The target was a phosphate ABC transporter substrate-binding protein.

Target sequence: MNKLLLTLVLCVLTSYPAYAGDIVVIVNQSNSTAELSQRDLIDLYMGKNLAFPDGDSADTYDLDMGSEVREHFYRSLVNKSVAQVNAYWARLLFTGRVKPPKEVTDSRAIIELVRTNPSAIGYIDSNYLDATVKEVYRIH

Starting minibinder sequence: SLSLEELIELYKISEKILEINRRIIIEGVLDVDFNKDEKDLSEEERRKVAILDVANQNYNAYEKLKDEIERRLQ

A model of the two together, with the target as the first chain:
Amino acid sequence: MNKLLLTLVLCVLTSYPAYAGDIVVIVNQSNSTAELSQRDLIDLYMGKNLAFPDGDSADTYDLDMGSEVREHFYRSLVNKSVAQVNAYWARLLFTGRVKPPKEVTDSRAIIELVRTNPSAIGYIDSNYLDATVKEVYRIH
Amino acid sequence: SLSLEELIELYKISEKILEINRRIIIEGVLDVDFNKDEKDLSEEERRKVAILDVANQNYNAYEKLKDEIERRLQ
């Protein structure tokens, strides 16, 4: 096989982007929160805080097991695999009296939950973002 | 569908599985450092995390199964 043909095959295989889209964290349009700090977001998703900065209760949602978006979210936010986060929650649930984020099928389902629940917070593939929900944080 | 006797047996099995996985999770038989980043985990540490993750998944699955059996026995 000559090097030119191998190079062309490699270019074709690499010309399709891997998943590289942003992740956006969304809340209900009625939520007074305009922007979350990284620390606020970590505290919510790791069970260290149960409320938005304004004191209103937060309902956290995760994408289901096997989601590449979920893996990217936690690796970017806390430098941990989903398996590590699950292990953390396994210990915390029995000792900390808090519940992990509720699993949801996909980004469209998270948008629907966030759109209809004033207390909801979720993260999605940015390609699904629309005007029915409010972006409060972005992971590049 | 399962008979009454089969439902009762499945309930008992589910309770034993729940207790075993609860002990793995709570009693700290796996020494896991939750402050470590993924890139810093040794292979041994990765195995411990994976076991704890599976134990949690089993606990959740069999808790749901036990609840469903209870509904059918009522």

All structures and binding effects described here are computed predictions, however plausible, and none was measured.

The first design carried Asp53→Asn in the binder's second helix and ranked far lower than the starting sequence, which remained the reference. Asp53 had rested against target Ala83 and Asn86, hydrogen bonding to the latter. The amide preserved its size but removed its charge, and the binder could no longer be placed reliably. The old contacts did not explain so large an effect.

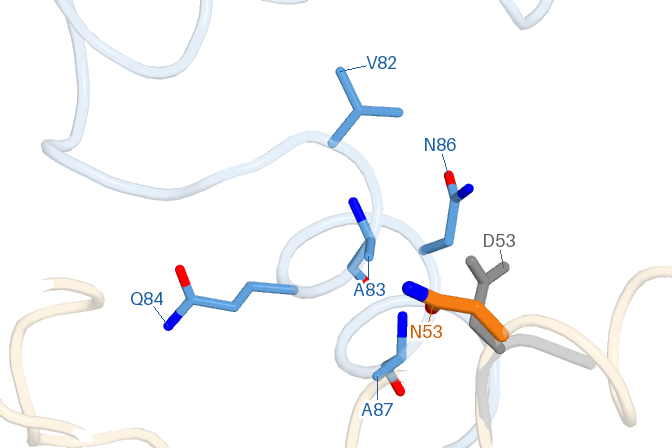
Asp53→Asn is overlaid on the earlier pose, with the old side chain gray, the new one orange and target residues, including Ala83 and Asn86, blue. Here and below, any dashes link polar atoms that lie close in one sampled model; the discussion ignores those that don't recur across predictions.

Ile25→Leu, in the first helix, gave a better predicted binder and became the reference. Isoleucine had touched target Ala90 and Phe94 and made a backbone hydrogen bond to Arg91; leucine kept only Phe94. The binder shifted, and its loop residue Phe34 left target Ala87 and Arg91 for Met46 and Lys80, gaining a backbone hydrogen bond to the lysine. The benefit may therefore have come from reseating the loop.

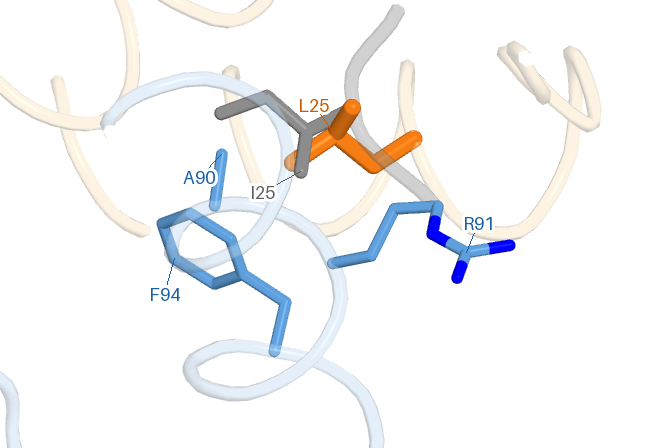
Ile25→Leu is shown with target Ala90, Arg91 and Phe94.

With Glu38→Ile/Leu52→Phe/Tyr59→Phe, predicted affinity was far lower. In the reference, the loop's Glu38 formed a salt bridge with target Arg75. On the second helix, Leu52 lay against target Ala87 and Ala90, and Tyr59 against target Leu93 and Pro100. No dependable complex emerged. Loss of the ion pair or crowding by the ring at 52 could have contributed, but the mutations were not separated.

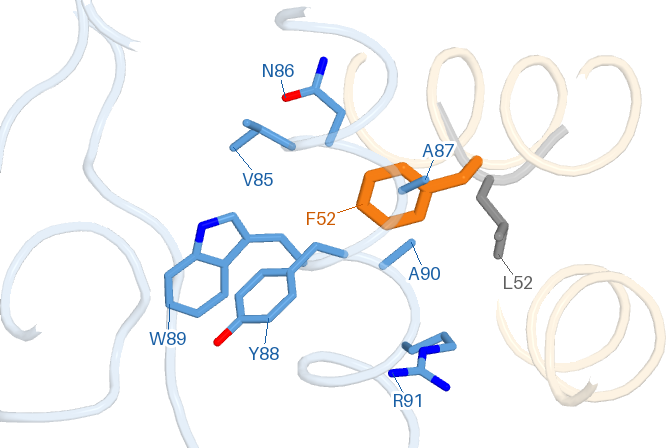
Leu52→Phe is superimposed on the earlier pose near target Ala87, Ala90 and Arg91.

The loop mutation Asn35→Asp ranked far below the reference. Both side chains only grazed target Lys80, yet the binder moved. Its Phe34 gave up target Met46 and Lys80 and returned to Ala87 and Arg91, as in the starting design. This reversal supported the idea that the seating of the loop mattered.

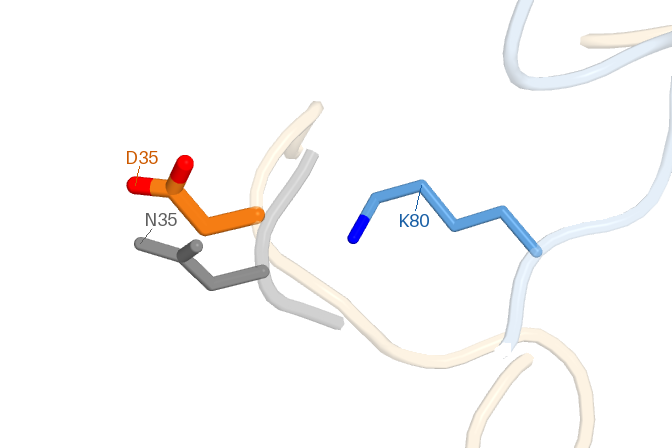
Asn35→Asp appears beside target Lys80.

Val49→Thr/Glu63→Trp/Asp67→Glu, all in the second helix, made a much poorer predicted binder. Val49 had nestled against target Ala83 and Gln84, Glu63 had brushed target Lys99, and Asp67 had paired with target Lys102. The new design had no well-defined position on the target. A hydroxyl in place of a contacting methyl group, or a bulky indole at the rim, might have been responsible.

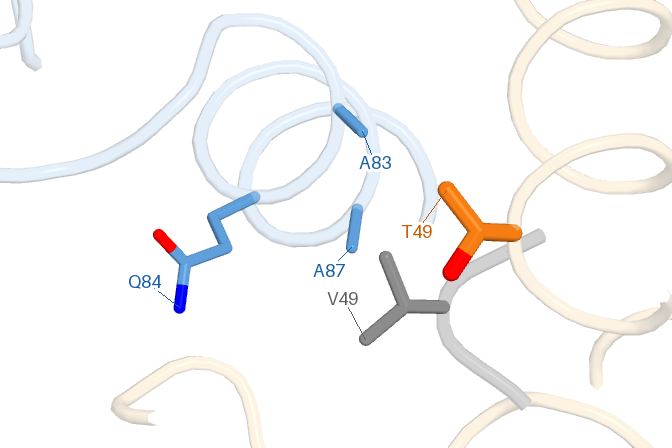
Val49→Thr is drawn with target Ala83, Gln84 and Ala87.

Arg22→Gln, in the first helix, lowered predicted affinity sharply. Arginine had lain against target Phe94, and with glutamine the binding geometry became uncertain. A long side chain ending in a flat cation suits an aromatic ring, and the shorter, neutral amide probably covered it less well.

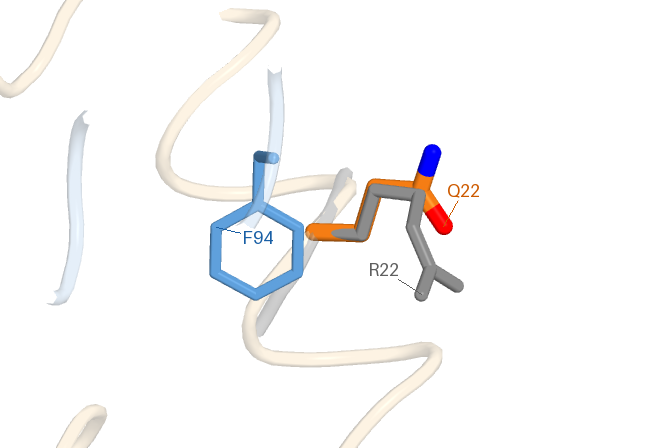
Arg22→Gln is shown next to target Phe94.

The design bearing Phe34→Gln ranked far lower. In the reference, this loop residue sat among target Met46, Lys80, Gln84 and Tyr88, its backbone hydrogen bonded to Lys80. The mutant yielded no trustworthy arrangement. Glutamine offered the same backbone groups, so the likely loss was the broad nonpolar ring anchoring the loop.

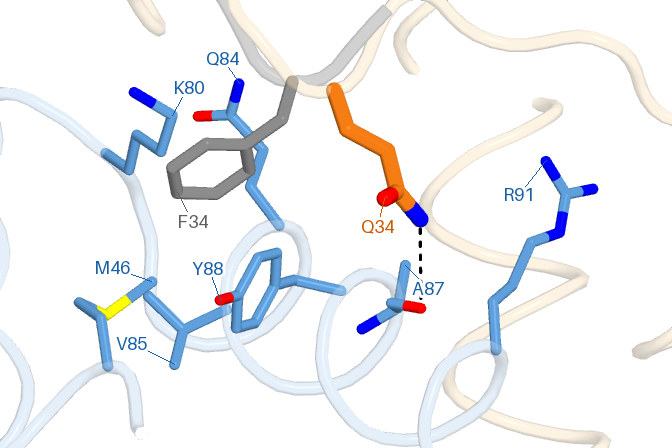
Phe34→Gln appears among target Met46, Lys80, Gln84 and Tyr88.

Ala55→Gly, in the second helix, produced a far poorer predicted binder. Alanine had made only glancing contact with target Ala90, too little to explain why the complex became ill defined. Glycine's flexible backbone may have destabilized the helix that presented the neighboring interface residues.

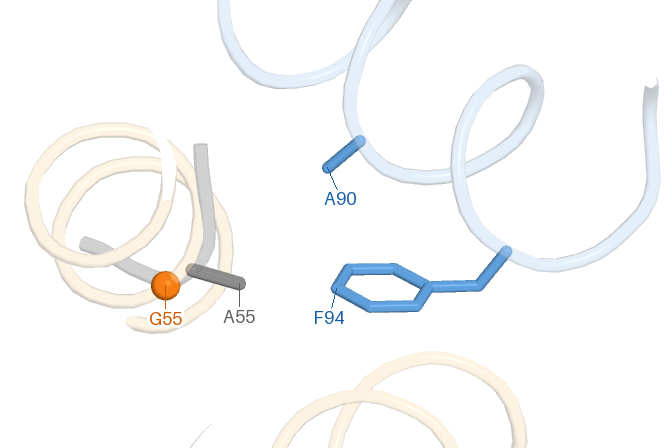
Ala55→Gly is laid over the earlier pose beside target Ala90 and Phe94.

Predicted affinity was much lower for Leu25→Lys/Asp37→Glu/Glu38→Arg. Leu25 had touched target Phe94, while in the loop Asp37 had hydrogen bonded to target Asn79 and paired with Lys80. The mutations put a charge at a nonpolar contact, lengthened an acid, and made the partner of target Arg75 positive. Any of these could have hurt, and no reliable model was available to distinguish them.

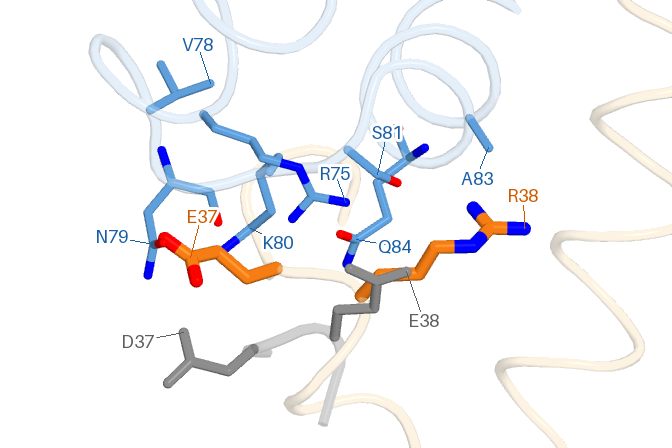
Asp37→Glu/Glu38→Arg is overlaid on the earlier pose near target Arg75, Asn79 and Lys80.

Asn21→Arg/Arg22→Lys/Ile26→Met ranked far beneath the reference. All three positions lay on the first helix around target Phe94, with Arg22 in firm contact and the others at the fringe. The mutant's placement was uncertain. Together with the earlier glutamine result, this suggested a preference for arginine at 22, although the accompanying mutations left that open.

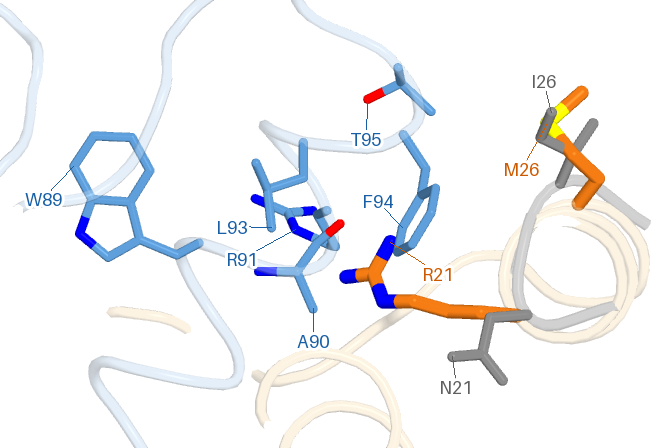
Asn21→Arg/Ile26→Met is superimposed on the earlier pose near target Leu93, Phe94 and Thr95.

Glu38→Gln/Asn56→Asp/Lys64→Pro was a much poorer predicted binder. Glu38 had formed a salt bridge with target Arg75, Asn56 had touched target Asn86, and Lys64 had bridged target Asp64 and Glu103. No convincing complex remained. The design neutralized both ion-pairing residues, added a charge at 56 and put proline inside the second helix, so several causes were plausible.

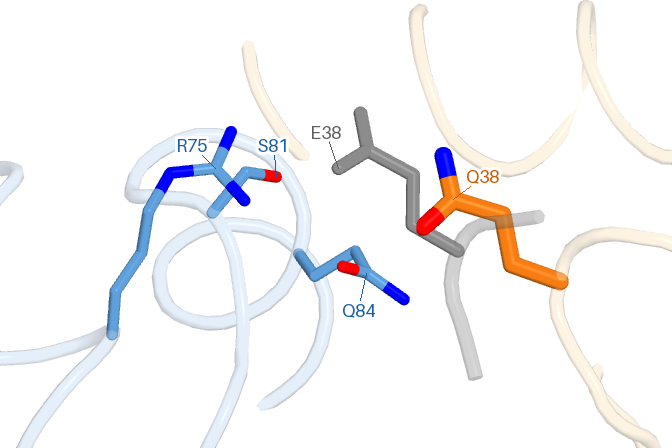
Glu38→Gln is laid over the earlier pose with target Arg75, Ser81 and Gln84.

Asn56→Leu gave far higher predicted affinity, and this design became the reference. From the middle of the second helix, asparagine had reached only target Asn86. Leucine kept that contact and added target Trp89, Ala90 and Pro100, apparently filling a hydrophobic patch that the amide had matched poorly. The gain came despite the loss of the salt bridge between binder Asp37 and target Lys80.

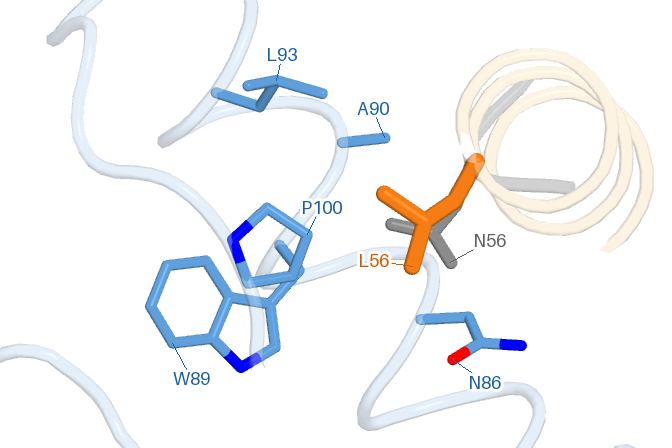
Asn56→Leu is shown with target Asn86, Trp89, Ala90 and Pro100.

Against this reference, Glu38→Arg/Leu56→His/Asp67→Glu ranked far lower. The binder could not be positioned with any certainty. A polar imidazole probably suited target Trp89 and Pro100 less well than leucine had, and Arg38 may have repelled target Arg75. Glu67 at least retained the charge that had paired with target Lys102.

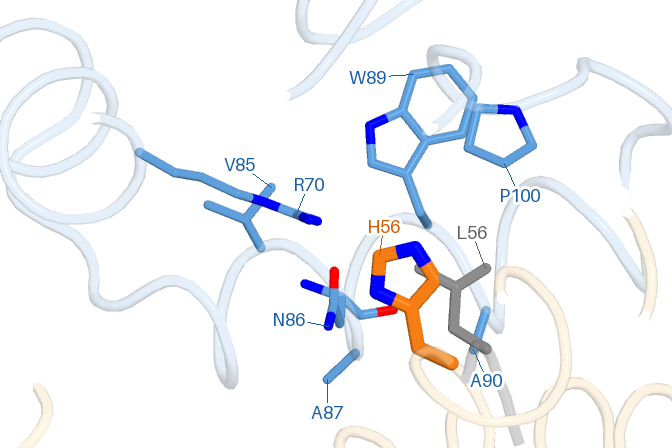
Leu56→His is overlaid on the earlier pose near target Asn86, Trp89, Ala90 and Pro100.

Asp53→Asn, now made alongside Leu25 and Leu56, left predicted affinity about the same and was not kept. Asparagine preserved the contacts with target Ala83 and Asn86 and added a hydrogen bond to the Ala83 backbone, as an amide donor can. Binder Val49 exchanged target Gln84 for Ala87, binder Ala55 reached target Phe94, and binder Lys36 gained a backbone hydrogen bond to target Gln84. A mutation that had been costly at the start was thus tolerated, perhaps because Leu56 steadied the interface.

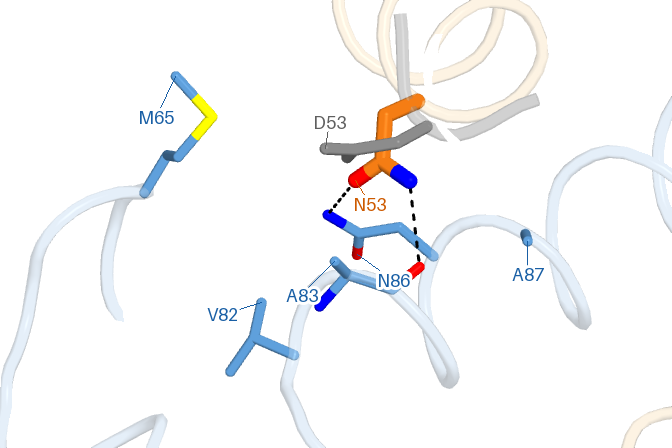
Asp53→Asn appears with target Met65, Ala83, Asn86 and Ala87.

Leu25→Ile/Asp53→Asn/Asn58→Asp ranked higher and replaced the reference. The restored isoleucine still touched target Phe94 but lacked the backbone hydrogen bond to target Arg91 that Leu25 had by then acquired. Asn53 and the surrounding contacts changed as in the preceding design, while neither residue at 58 engaged the target consistently. Since Asn53 alone had been neutral, the gain presumably involved Ile25, Asp58 or the combination, for reasons the contacts did not reveal.

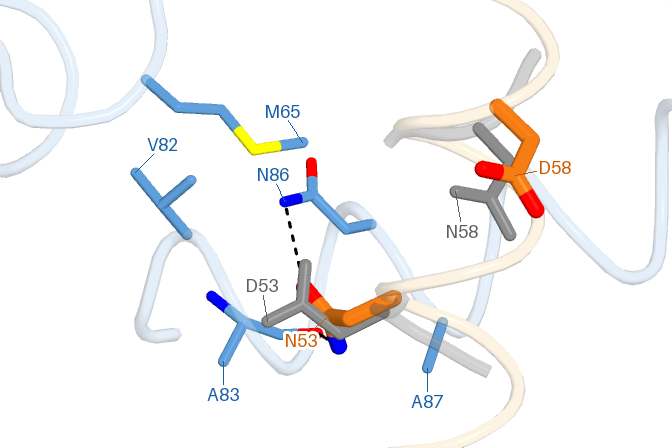
Asp53→Asn/Asn58→Asp is drawn with target Met65, Ala83, Asn86 and Ala87.

Asp67→Glu ranked about level with the reference and was not adopted. The longer acid, toward the end of the second helix, kept the salt bridge to target Lys102 and also lay against that residue. This ion pair seemed indifferent to side-chain length, suggesting that the earlier designs containing Glu67 had suffered from their other mutations.

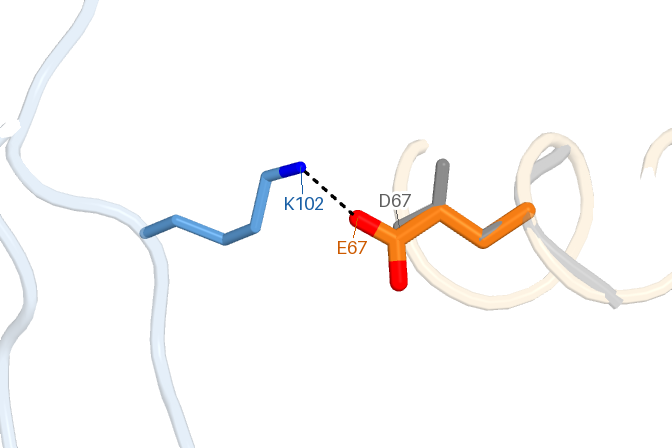
Asp67→Glu is shown beside target Lys102.

The best design overall was the one produced by Leu25→Ile/Asp53→Asn/Asn58→Asp, and it ranked far higher than the start. Because position 25 had reverted, its net mutations were Asp53→Asn/Asn56→Leu/Asn58→Asp. Its interface was modelled with confidence.

Final sequence: SLSLEELIELYKISEKILEINRRIIIEGVLDVDFNKDEKDLSEEERRKVAILNVALQDYNAYEKLKDEIERRLQ

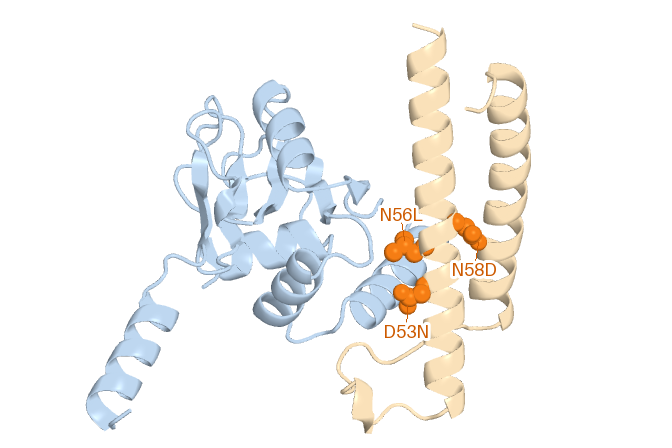
The whole final complex is shown with the target pale blue, the binder pale orange and the side chains that differ from the start as orange spheres.

Taken together, the predictions favored nonpolar coverage of the target helix running from Ala83 to Phe94. The clearest preference was for leucine at binder position 56, against target Trp89, Ala90 and Pro100, with binder Val49, Leu52, Ala55 and Tyr59 extending the same face. Target Phe94 was served by arginine at 22 and a branched aliphatic residue at 25, while phenylalanine at 34 appeared to anchor the loop beside target Met46 and Tyr88.

Around this core, the favored designs placed Lys64 opposite target Asp64 and Glu103, either acid at 67 opposite target Lys102, and a hydrogen-bonding residue at 53 opposite target Asn86, where asparagine was tolerated only in designs containing Leu56. They also retained Glu38, although it was never changed alone and its salt bridge was absent from the final model. The predictions weighed against glutamine at 22 or 34, aspartate at 35 and glycine at 55. Less certainly, because these came with other mutations, they disfavored a positive charge at 38, aspartate or histidine at 56, and proline in the second helix.